# Shaping a nanobody against a bacterial PC4 domain

Our target is a Bacillota protein containing a transcriptional coactivator p15 (PC4) C-terminal domain, and this sequence may be just one domain of it: MARKSSEPIQFTIEETIGVLSTTANGWQKELNLVSWNGAQPKFDIRSWSPDHTKMGKGITLTNDEMAALKETIQAAGL

Our starting binder is a nanobody of 118 residues: QVQLVESGGGLVQPGGSLRLSCVASGFTYRFLQANWFRQAPGKEREFVAGVLAANNATYYADSVKGRFTVSRDDAKNTVYLQMNSLKPEDTGVYYCKRDYSGRSGPLWGQGTQVTVSS

Predicted complex (target, then binder):
Amino acid sequence: MARKSSEPIQFTIEETIGVLSTTANGWQKELNLVSWNGAQPKFDIRSWSPDHTKMGKGITLTNDEMAALKETIQAAGL
Amino acid sequence: QVQLVESGGGLVQPGGSLRLSCVASGFTYRFLQANWFRQAPGKEREFVAGVLAANNATYYADSVKGRFTVSRDDAKNTVYLQMNSLKPEDTGVYYCKRDYSGRSGPLWGQGTQVTVSS
């Protein structure tokens, strides 16, 4: 019996840090701490359905990348 | 525990107005945003309007723009939805949803019924 190619990605939003925007269909772009497949939580910026049951496109950031992003934003005066 | 209670629903004729309230009580974390959703019989719950705490930006579904206004009163921990020029298609149960920093998910109220009928 052939093994399935992959399991569905599991996620847990451990903490909502901020909401950046909401669209007219109720999806919202958020900064969260997310555990992927049971791993240690990482920072994640992503669009989500209002009940967090569906995920959109986004990017995961390590602690070091988030620190670098903070420095970059400050240096740019944003 | 934070609890959300919606009120202000009722029966109104087409062209009428209603003002919904969403009062939060109990211990609260940092408020991030509040949204109004509605659900008509046999339909999925849909976004109506919302307000983002950080910059007070407001968002509206296309179907309600120009007719509905969301506002907030932080001293009363209350968010409002002013609904004007109501239409039969606005009929449904209206839900308040709130997001707070430091929680693992949003909070939802129990809903309040709005019926627009002649």
């Amino acid at each position: 019996m052939a093994r399935k190619s992959s399991e569905p990605i599991q996620f847990t939003i451990e903490e909502t840090i901020g909401v950046l925007s909401t669209t007219a269909n109720g999806w919202q772009k958020e900064l969260n701490l997310v555990s992927w497949n049971g791993a240690q939580p990482k920072f994640d910026i992503r669009s989500w359905s209002p009940d967090h049951t569906k995920m959109g496109k986004g990017i995961t950031l390590t602690n070091d990348e988030m620190a670098a992003l903070k420095e970059t934003i400050q240096a740019a005066g944003l | 525990q934070v609890q959300l209670v919606e009120s202000g629903g009722g029966l109104v004729q087409p062209g009428g107005s209603l003002r919904l309230s969403c009062v939060a009580s109990g211990f609260t974390y940092r408020f991030l945003q509040a949204n109004w959703f509605r659900q008509a019989p046999g339909k999925e719950r849909e976004f109506v309007a919302g307000v983002l705490a950080a910059n007070n930006a407001t968002y509206y579904a296309d179907s309600v723009k120009g007719r509905f206004t969301v506002s907030r009163d932080d001293a009363k921990n209350t968010v409002y939805l002013q609904m004007n020029s109501l239409k039969p298609e606005d009929t449904g149960v209206y839900y308040c949803k709130r997001d707070y920093s430091g929680r693992s998910g949003p909070l939802w109220g129990q809903g309040t019924q709005v019926t627009v009928s002649s």

The site takes in the target's strand residues Ile13 to Thr23, Gly26, Gln28 and Glu30, along with Ala24, Asn25, Pro50 and His52 in loops. We number each chain sequentially, without an antibody scheme. Every structure and outcome here is computed, and none comes from an assay. Each round makes one substitution in the current lead, our best binder so far.

## 1. Tyrosine 59 to glutamine

We begin in CDR2, where Tyr59 rests against the target's Ser21 and Thr22. Glutamine is predicted to boost binding greatly, and this variant becomes the current lead. Gln59 hydrogen-bonds to the Thr22 backbone and lies against Thr23 and Ala24, while binder Ser101 gains a bond to the target's Ile17 backbone. A slim, flexible polar side chain probably fits this edge better than a ring.

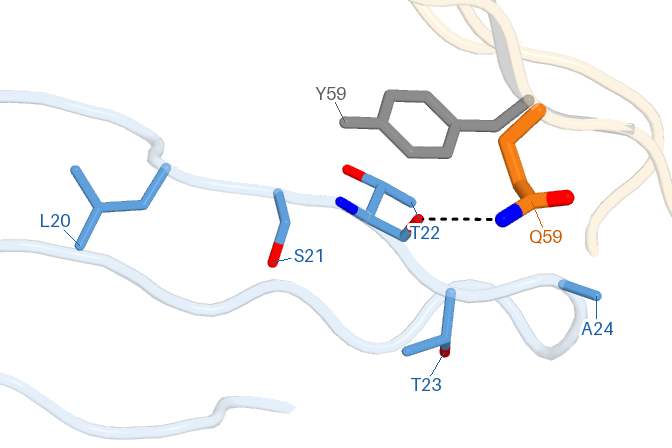
Tyrosine 59 to glutamine near target Leu20 to Ala24, with the old side chain gray, the new one orange and the target blue. The close-ups each come from a single predicted structure, whose polar contacts are dashed; a bond that most other predictions lack is treated as absent in the text.

## 2. Glutamine 33 to serine

Gln33, in CDR1, touches the target's Val19 and hydrogen-bonds to Thr22 and Gln28. Serine is predicted to diminish binding sharply. No reliable pose emerges, so we can only speculate that a short hydroxyl sits poorly beside nonpolar Val19.

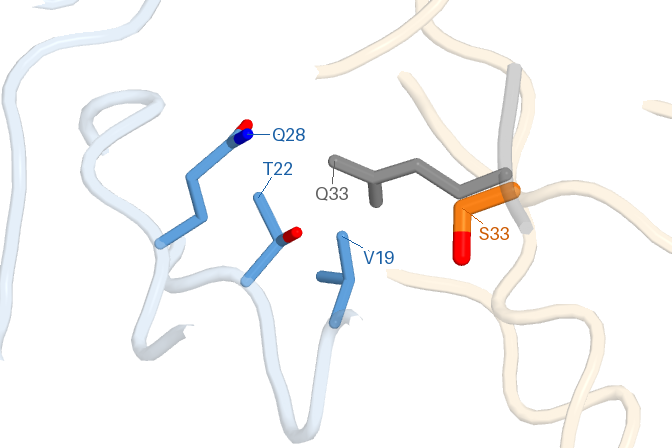
Glutamine 33 to serine, overlaid on the earlier pose, with target Val19, Thr22 and Gln28.

## 3. Aspartate 99 to glycine

In CDR3, Asp99 leans on the target's Val19 and hydrogen-bonds to Gln28. With glycine, predicted binding diminishes steeply, and the complex has no dependable arrangement. Removing the side chain forfeits its contacts and may also loosen the loop.

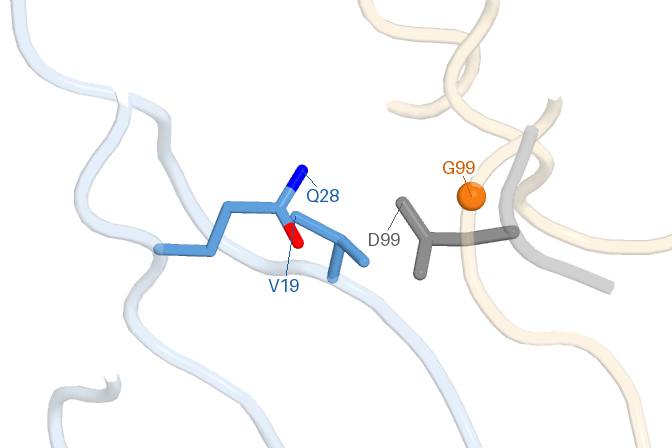
Aspartate 99 to glycine, with target Val19 and Gln28.

## 4. Serine 104 to asparagine

Ser104, also in CDR3, only grazes the target's Ile13, Glu14, Glu15 and His52. Asparagine is predicted to diminish binding greatly. The model finds no convincing pose, and such faint original contacts do not explain why.

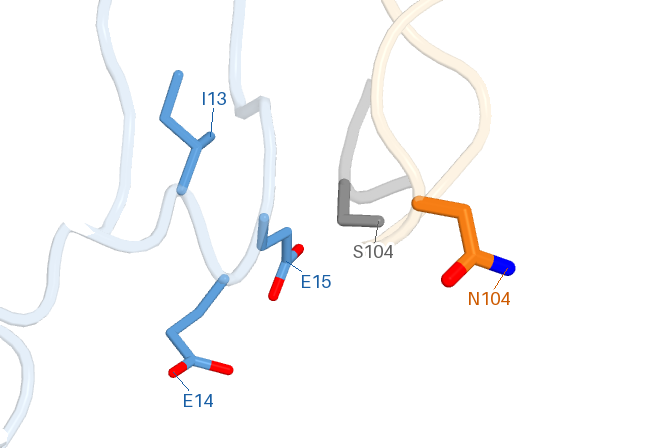
Serine 104 to asparagine, overlaid on the earlier pose, with target Ile13, Glu14 and Glu15.

## 5. Leucine 52 to aspartate

The binder's Leu52, in CDR2, sits against the target's Val19. Here the prediction is that aspartate severely diminishes binding. The placement becomes uncertain, plausibly because a charge pressed against valine gives up water and finds no polar partner.

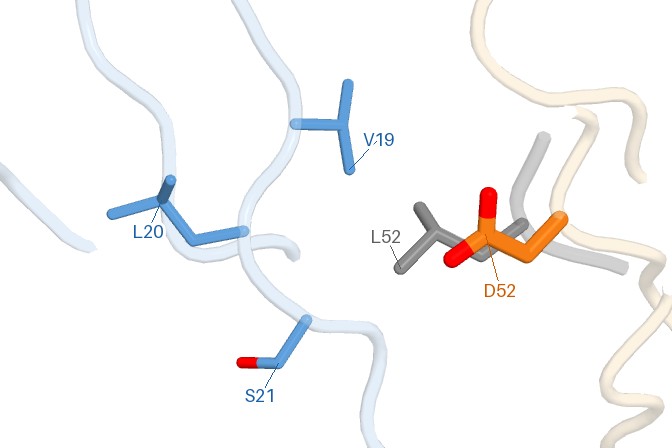
Leucine 52 to aspartate, with target Val19, Leu20 and Ser21.

## 6. Tyrosine 100 to serine

Back in CDR3, Tyr100 just brushes the target's Thr16. Serine is predicted to diminish binding by a wide margin, leaving no trustworthy pose. That light contact hardly accounts for it, though the ring may support the loop itself.

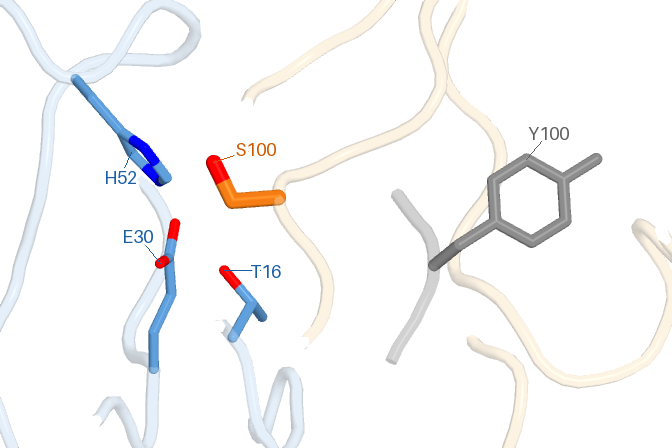
Tyrosine 100 to serine, overlaid on the earlier pose, with target Thr16, Glu30 and His52.

## 7. Serine 101 to proline

Next door, Ser101 hydrogen-bonds to the backbone of the target's Ile17. Proline greatly diminishes predicted binding, and the binder has no clear placement. Its ring restricts the backbone, which may disturb how binder Gly102 and Arg103 pair with target Thr16.

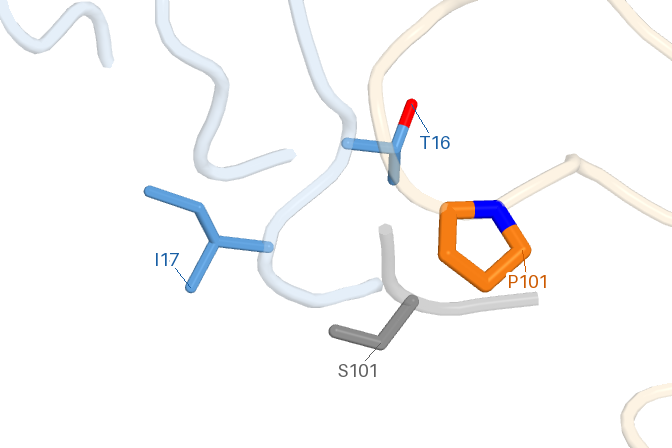
Serine 101 to proline, overlaid on the earlier pose, with target Thr16 and Ile17.

## 8. Glutamine 33 to alanine

We return to Gln33, with its contact to the target's Val19 and bonds to Thr22 and Gln28. Alanine is predicted to boost binding, so it joins Gln59 in the current lead.

Ala33 keeps only the Val19 contact, but its neighbors adjust. Binder Asn35 now bonds to target Gln28, binder Leu52 reaches target Ser21, and binder Lys97 trades its Gln28 bond for one to the target's Pro50 backbone. The Ser101 bond to Ile17 disappears. A methyl group seems to allow a better fit, and the contrast with serine suggests that being nonpolar matters along with being small.

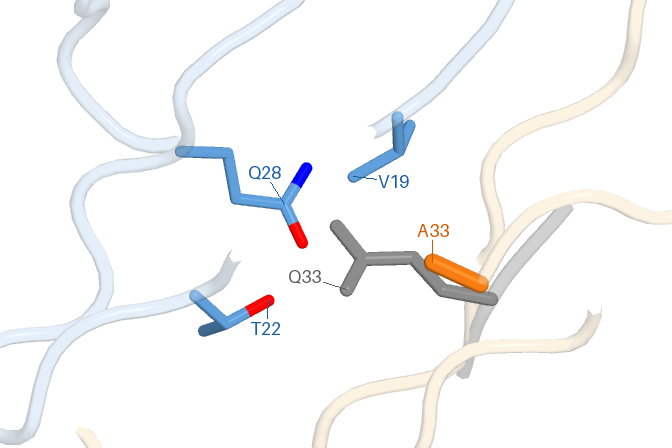
Glutamine 33 to alanine, with target Val19, Thr22 and Gln28.

## 9. Lysine 97 to serine

Lys97, in CDR3, lies along the target's Pro50 and bonds to its backbone. Serine is predicted to diminish binding. It makes no lasting target contact, and binder Trp108 also loses its hold on Pro50, although Gln59 gains packing on target Thr22. Serine probably lacks the reach.

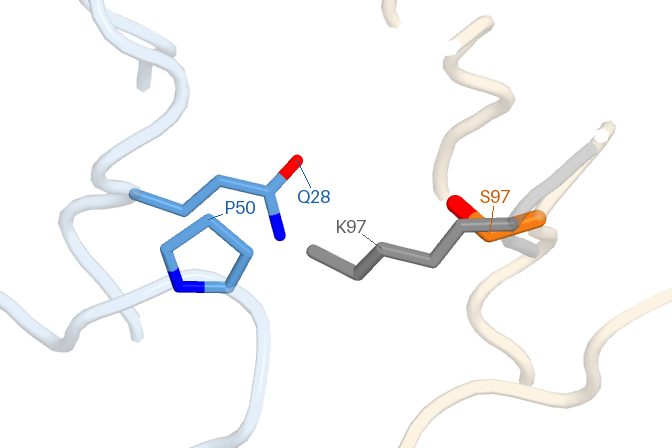
Lysine 97 to serine, with target Gln28 and Pro50.

## 10. Alanine 33 to tyrosine

Ala33 nestles against the target's Val19. With tyrosine there, binding is predicted to diminish drastically. No credible pose results, and a likely reason is that the large ring crowds the space between the proteins.

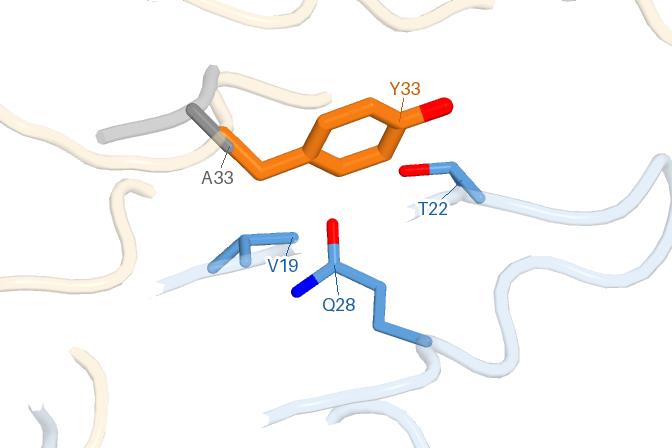
Alanine 33 to tyrosine, overlaid on the earlier pose, with target Val19, Thr22 and Gln28.

## 11. Leucine 52 to histidine

The binder's Leu52 now touches the target's Val19 and Ser21. Histidine is predicted to diminish binding heavily. It contacts Ser21 and Thr22, bonding to both the backbone and side chain of Thr22, but it leaves Val19, and binder Arg30 loses its bond to target Ile17. New hydrogen bonds apparently cannot replace nonpolar cover over Val19.

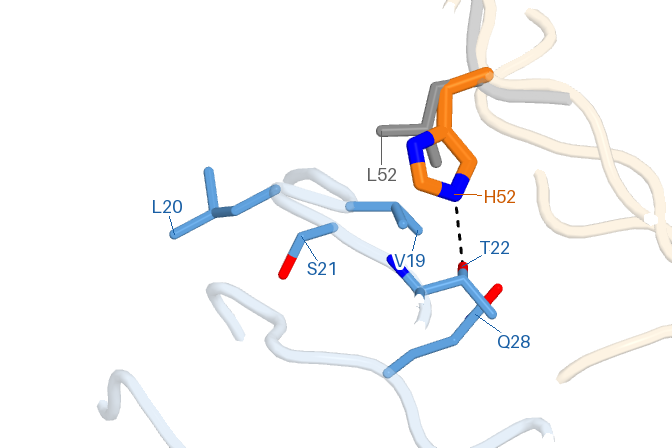
Leucine 52 to histidine, with target Val19 to Thr22 and Gln28.

## 12. Leucine 32 to glycine

In CDR1, Leu32 covers the target's Gly18 and Val19. The model predicts that glycine greatly diminishes binding. Gly32 scarcely reaches Val19, and although binder Phe31 gains a backbone bond to that valine, Arg30 lets go of target Ile17. Leucine's bulk likely fills the space over Gly18, which has no side chain.

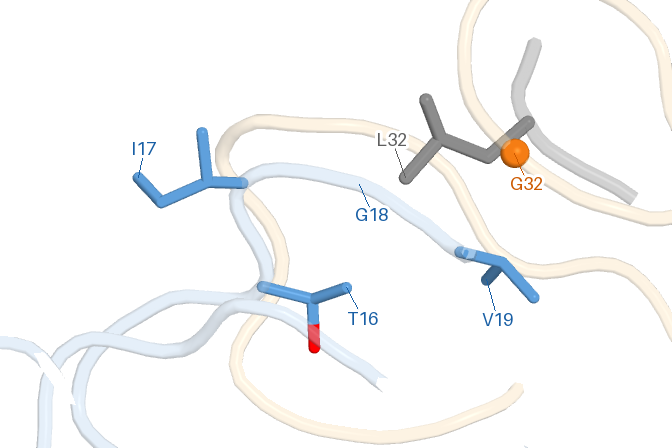
Leucine 32 to glycine, with target Thr16 to Val19.

## 13. Asparagine 35 to tyrosine

Asn35, in CDR1, hydrogen-bonds to the target's Gln28. Tyrosine is predicted to diminish binding strongly, and the pose is left unresolved. A bulky ring probably cannot fit where the compact amide meets its partner.

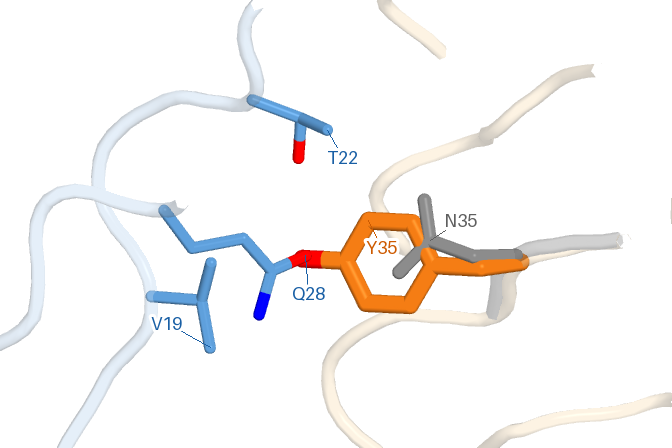
Asparagine 35 to tyrosine, overlaid on the earlier pose, with target Val19, Thr22 and Gln28.

## 14. Proline 106 to asparagine

Pro106, in CDR3, rests on the target's His52. Predicted binding diminishes sharply with asparagine. Asn106 only skims target Asp51 and His52, and binder Arg103 loses its backbone bond to target Thr16. Proline may both supply a packing surface and hold the loop in shape.

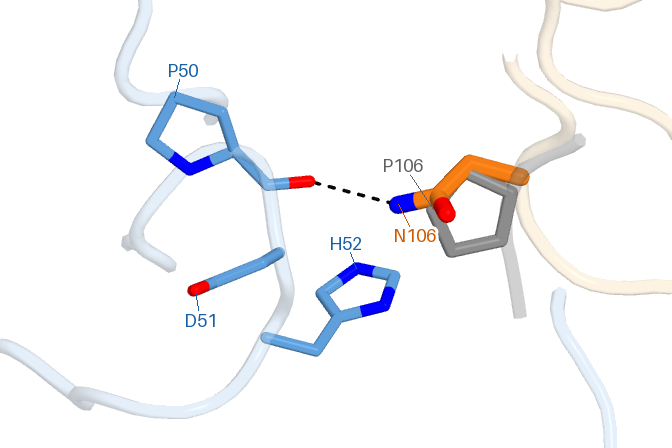
Proline 106 to asparagine, with target Pro50, Asp51 and His52.

## 15. Lysine 97 to valine

Lys97 still packs against the target's Pro50 and bonds to its backbone. Valine is predicted to diminish binding greatly. It keeps no stable target contact, and binder Trp108 again leaves Pro50. Valine can neither reach nor donate that bond, though the contacts do not explain why it fares worse than serine.

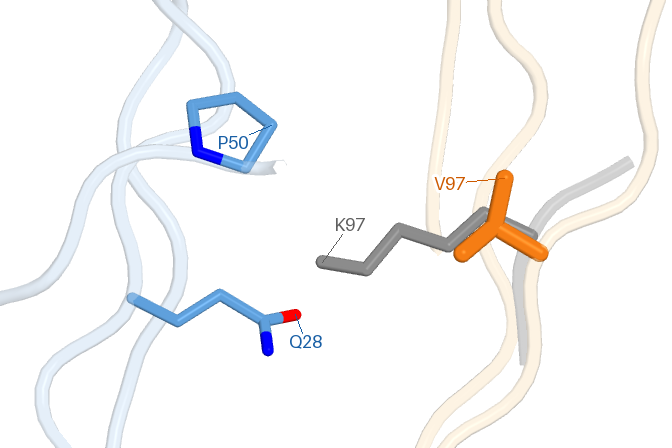
Lysine 97 to valine, with target Gln28 and Pro50.

## 16. Lysine 97 to methionine

Methionine approaches the length of Lys97, the binder's link to target Pro50, but has no amino group. It is predicted to diminish binding. Met97 finds no persistent target contact, binder Trp108 slips off Pro50, and Gln59 picks up target Thr22. Length alone seems insufficient without lysine's charged, hydrogen-bonding tip.

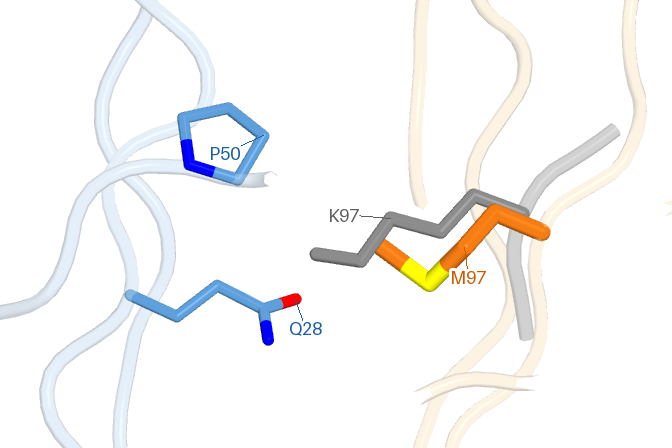
Lysine 97 to methionine, with target Gln28 and Pro50.

## 17. Serine 101 to phenylalanine

In the current lead, Ser101 makes only glancing contact with the target's Thr16 and Ile17. Phenylalanine is predicted to leave binding essentially unchanged, so we keep serine. The ring settles on Ile17 while binder Arg30 loses its bond to that residue's backbone, and the effects may cancel.

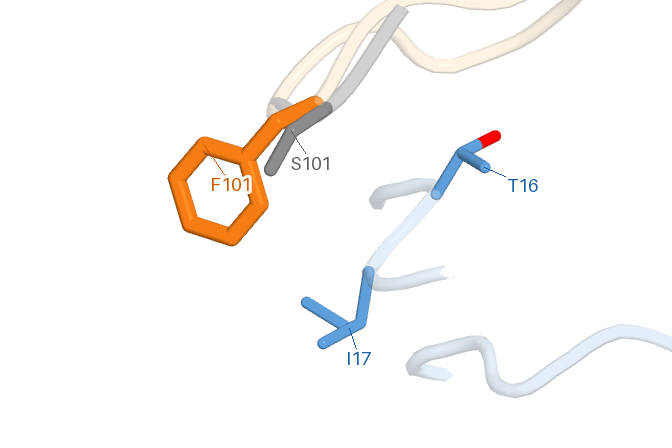
Serine 101 to phenylalanine, with target Thr16 and Ile17.

## 18. Glutamine 59 to tryptophan

Gln59 bonds to the target's Thr22 backbone and lies against Thr23 and Ala24. Tryptophan is predicted to diminish binding. It keeps the bond but packs on Thr22 instead of Thr23 and Ala24, which suggests that glutamine's fit along this edge matters beyond the bond itself.

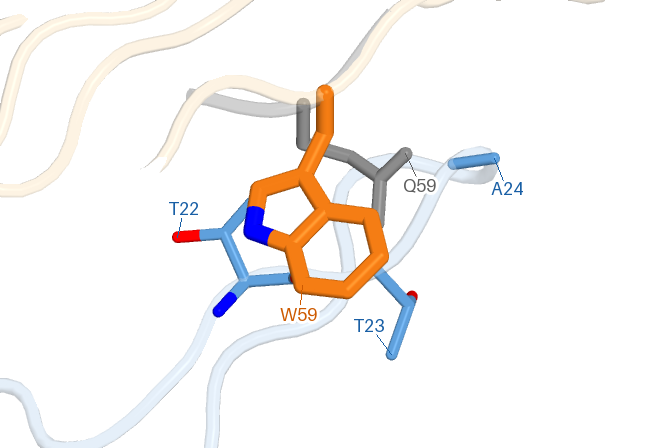
Glutamine 59 to tryptophan, with target Thr22, Thr23 and Ala24.

## What this target wants

Our best design carries tyrosine 59 to glutamine and glutamine 33 to alanine: QVQLVESGGGLVQPGGSLRLSCVASGFTYRFLAANWFRQAPGKEREFVAGVLAANNATQYADSVKGRFTVSRDDAKNTVYLQMNSLKPEDTGVYYCKRDYSGRSGPLWGQGTQVTVSS

Together these substitutions are predicted to boost binding greatly over the start, with moderate confidence in the modelled interface.

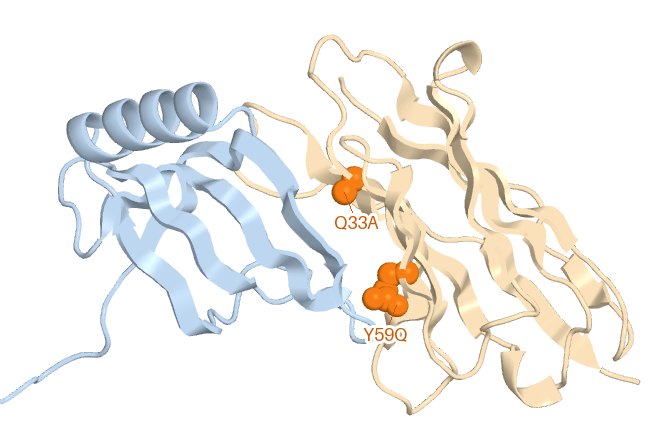
The final complex, with the target pale blue, the binder pale orange and the substituted side chains as orange spheres.

The predictions favor nonpolar cover around the target's Val19, from leucines at binder positions 32 and 52 and a small alanine at 33. They favor compact polar partners for target Gln28, namely Asn35 and Asp99, even though the aspartate lies near the like charge of target Glu30. Along target Thr22 to Ala24, they prefer flexible Gln59 to either aromatic tried.

At the target's Pro50, they favor Lys97 with its reach and amino group, accompanied by binder Phe37 and Trp108, while binder Pro106 meets target His52. Binder Phe47 covers target Thr22 to Gly26, and binder Arg30, Gly102 and Arg103 bond to the target backbone at Ile17 and Thr16, although these four, like Phe37 and Trp108, are never substituted here.

The predictions argue against bulky rings at binder positions 33 and 35, serine at 33, polar residues at 52, glycine at 32 or 99, and proline at 101, where phenylalanine is tolerated. They also favor keeping Tyr100 and Ser104, however lightly those CDR3 residues touch the target.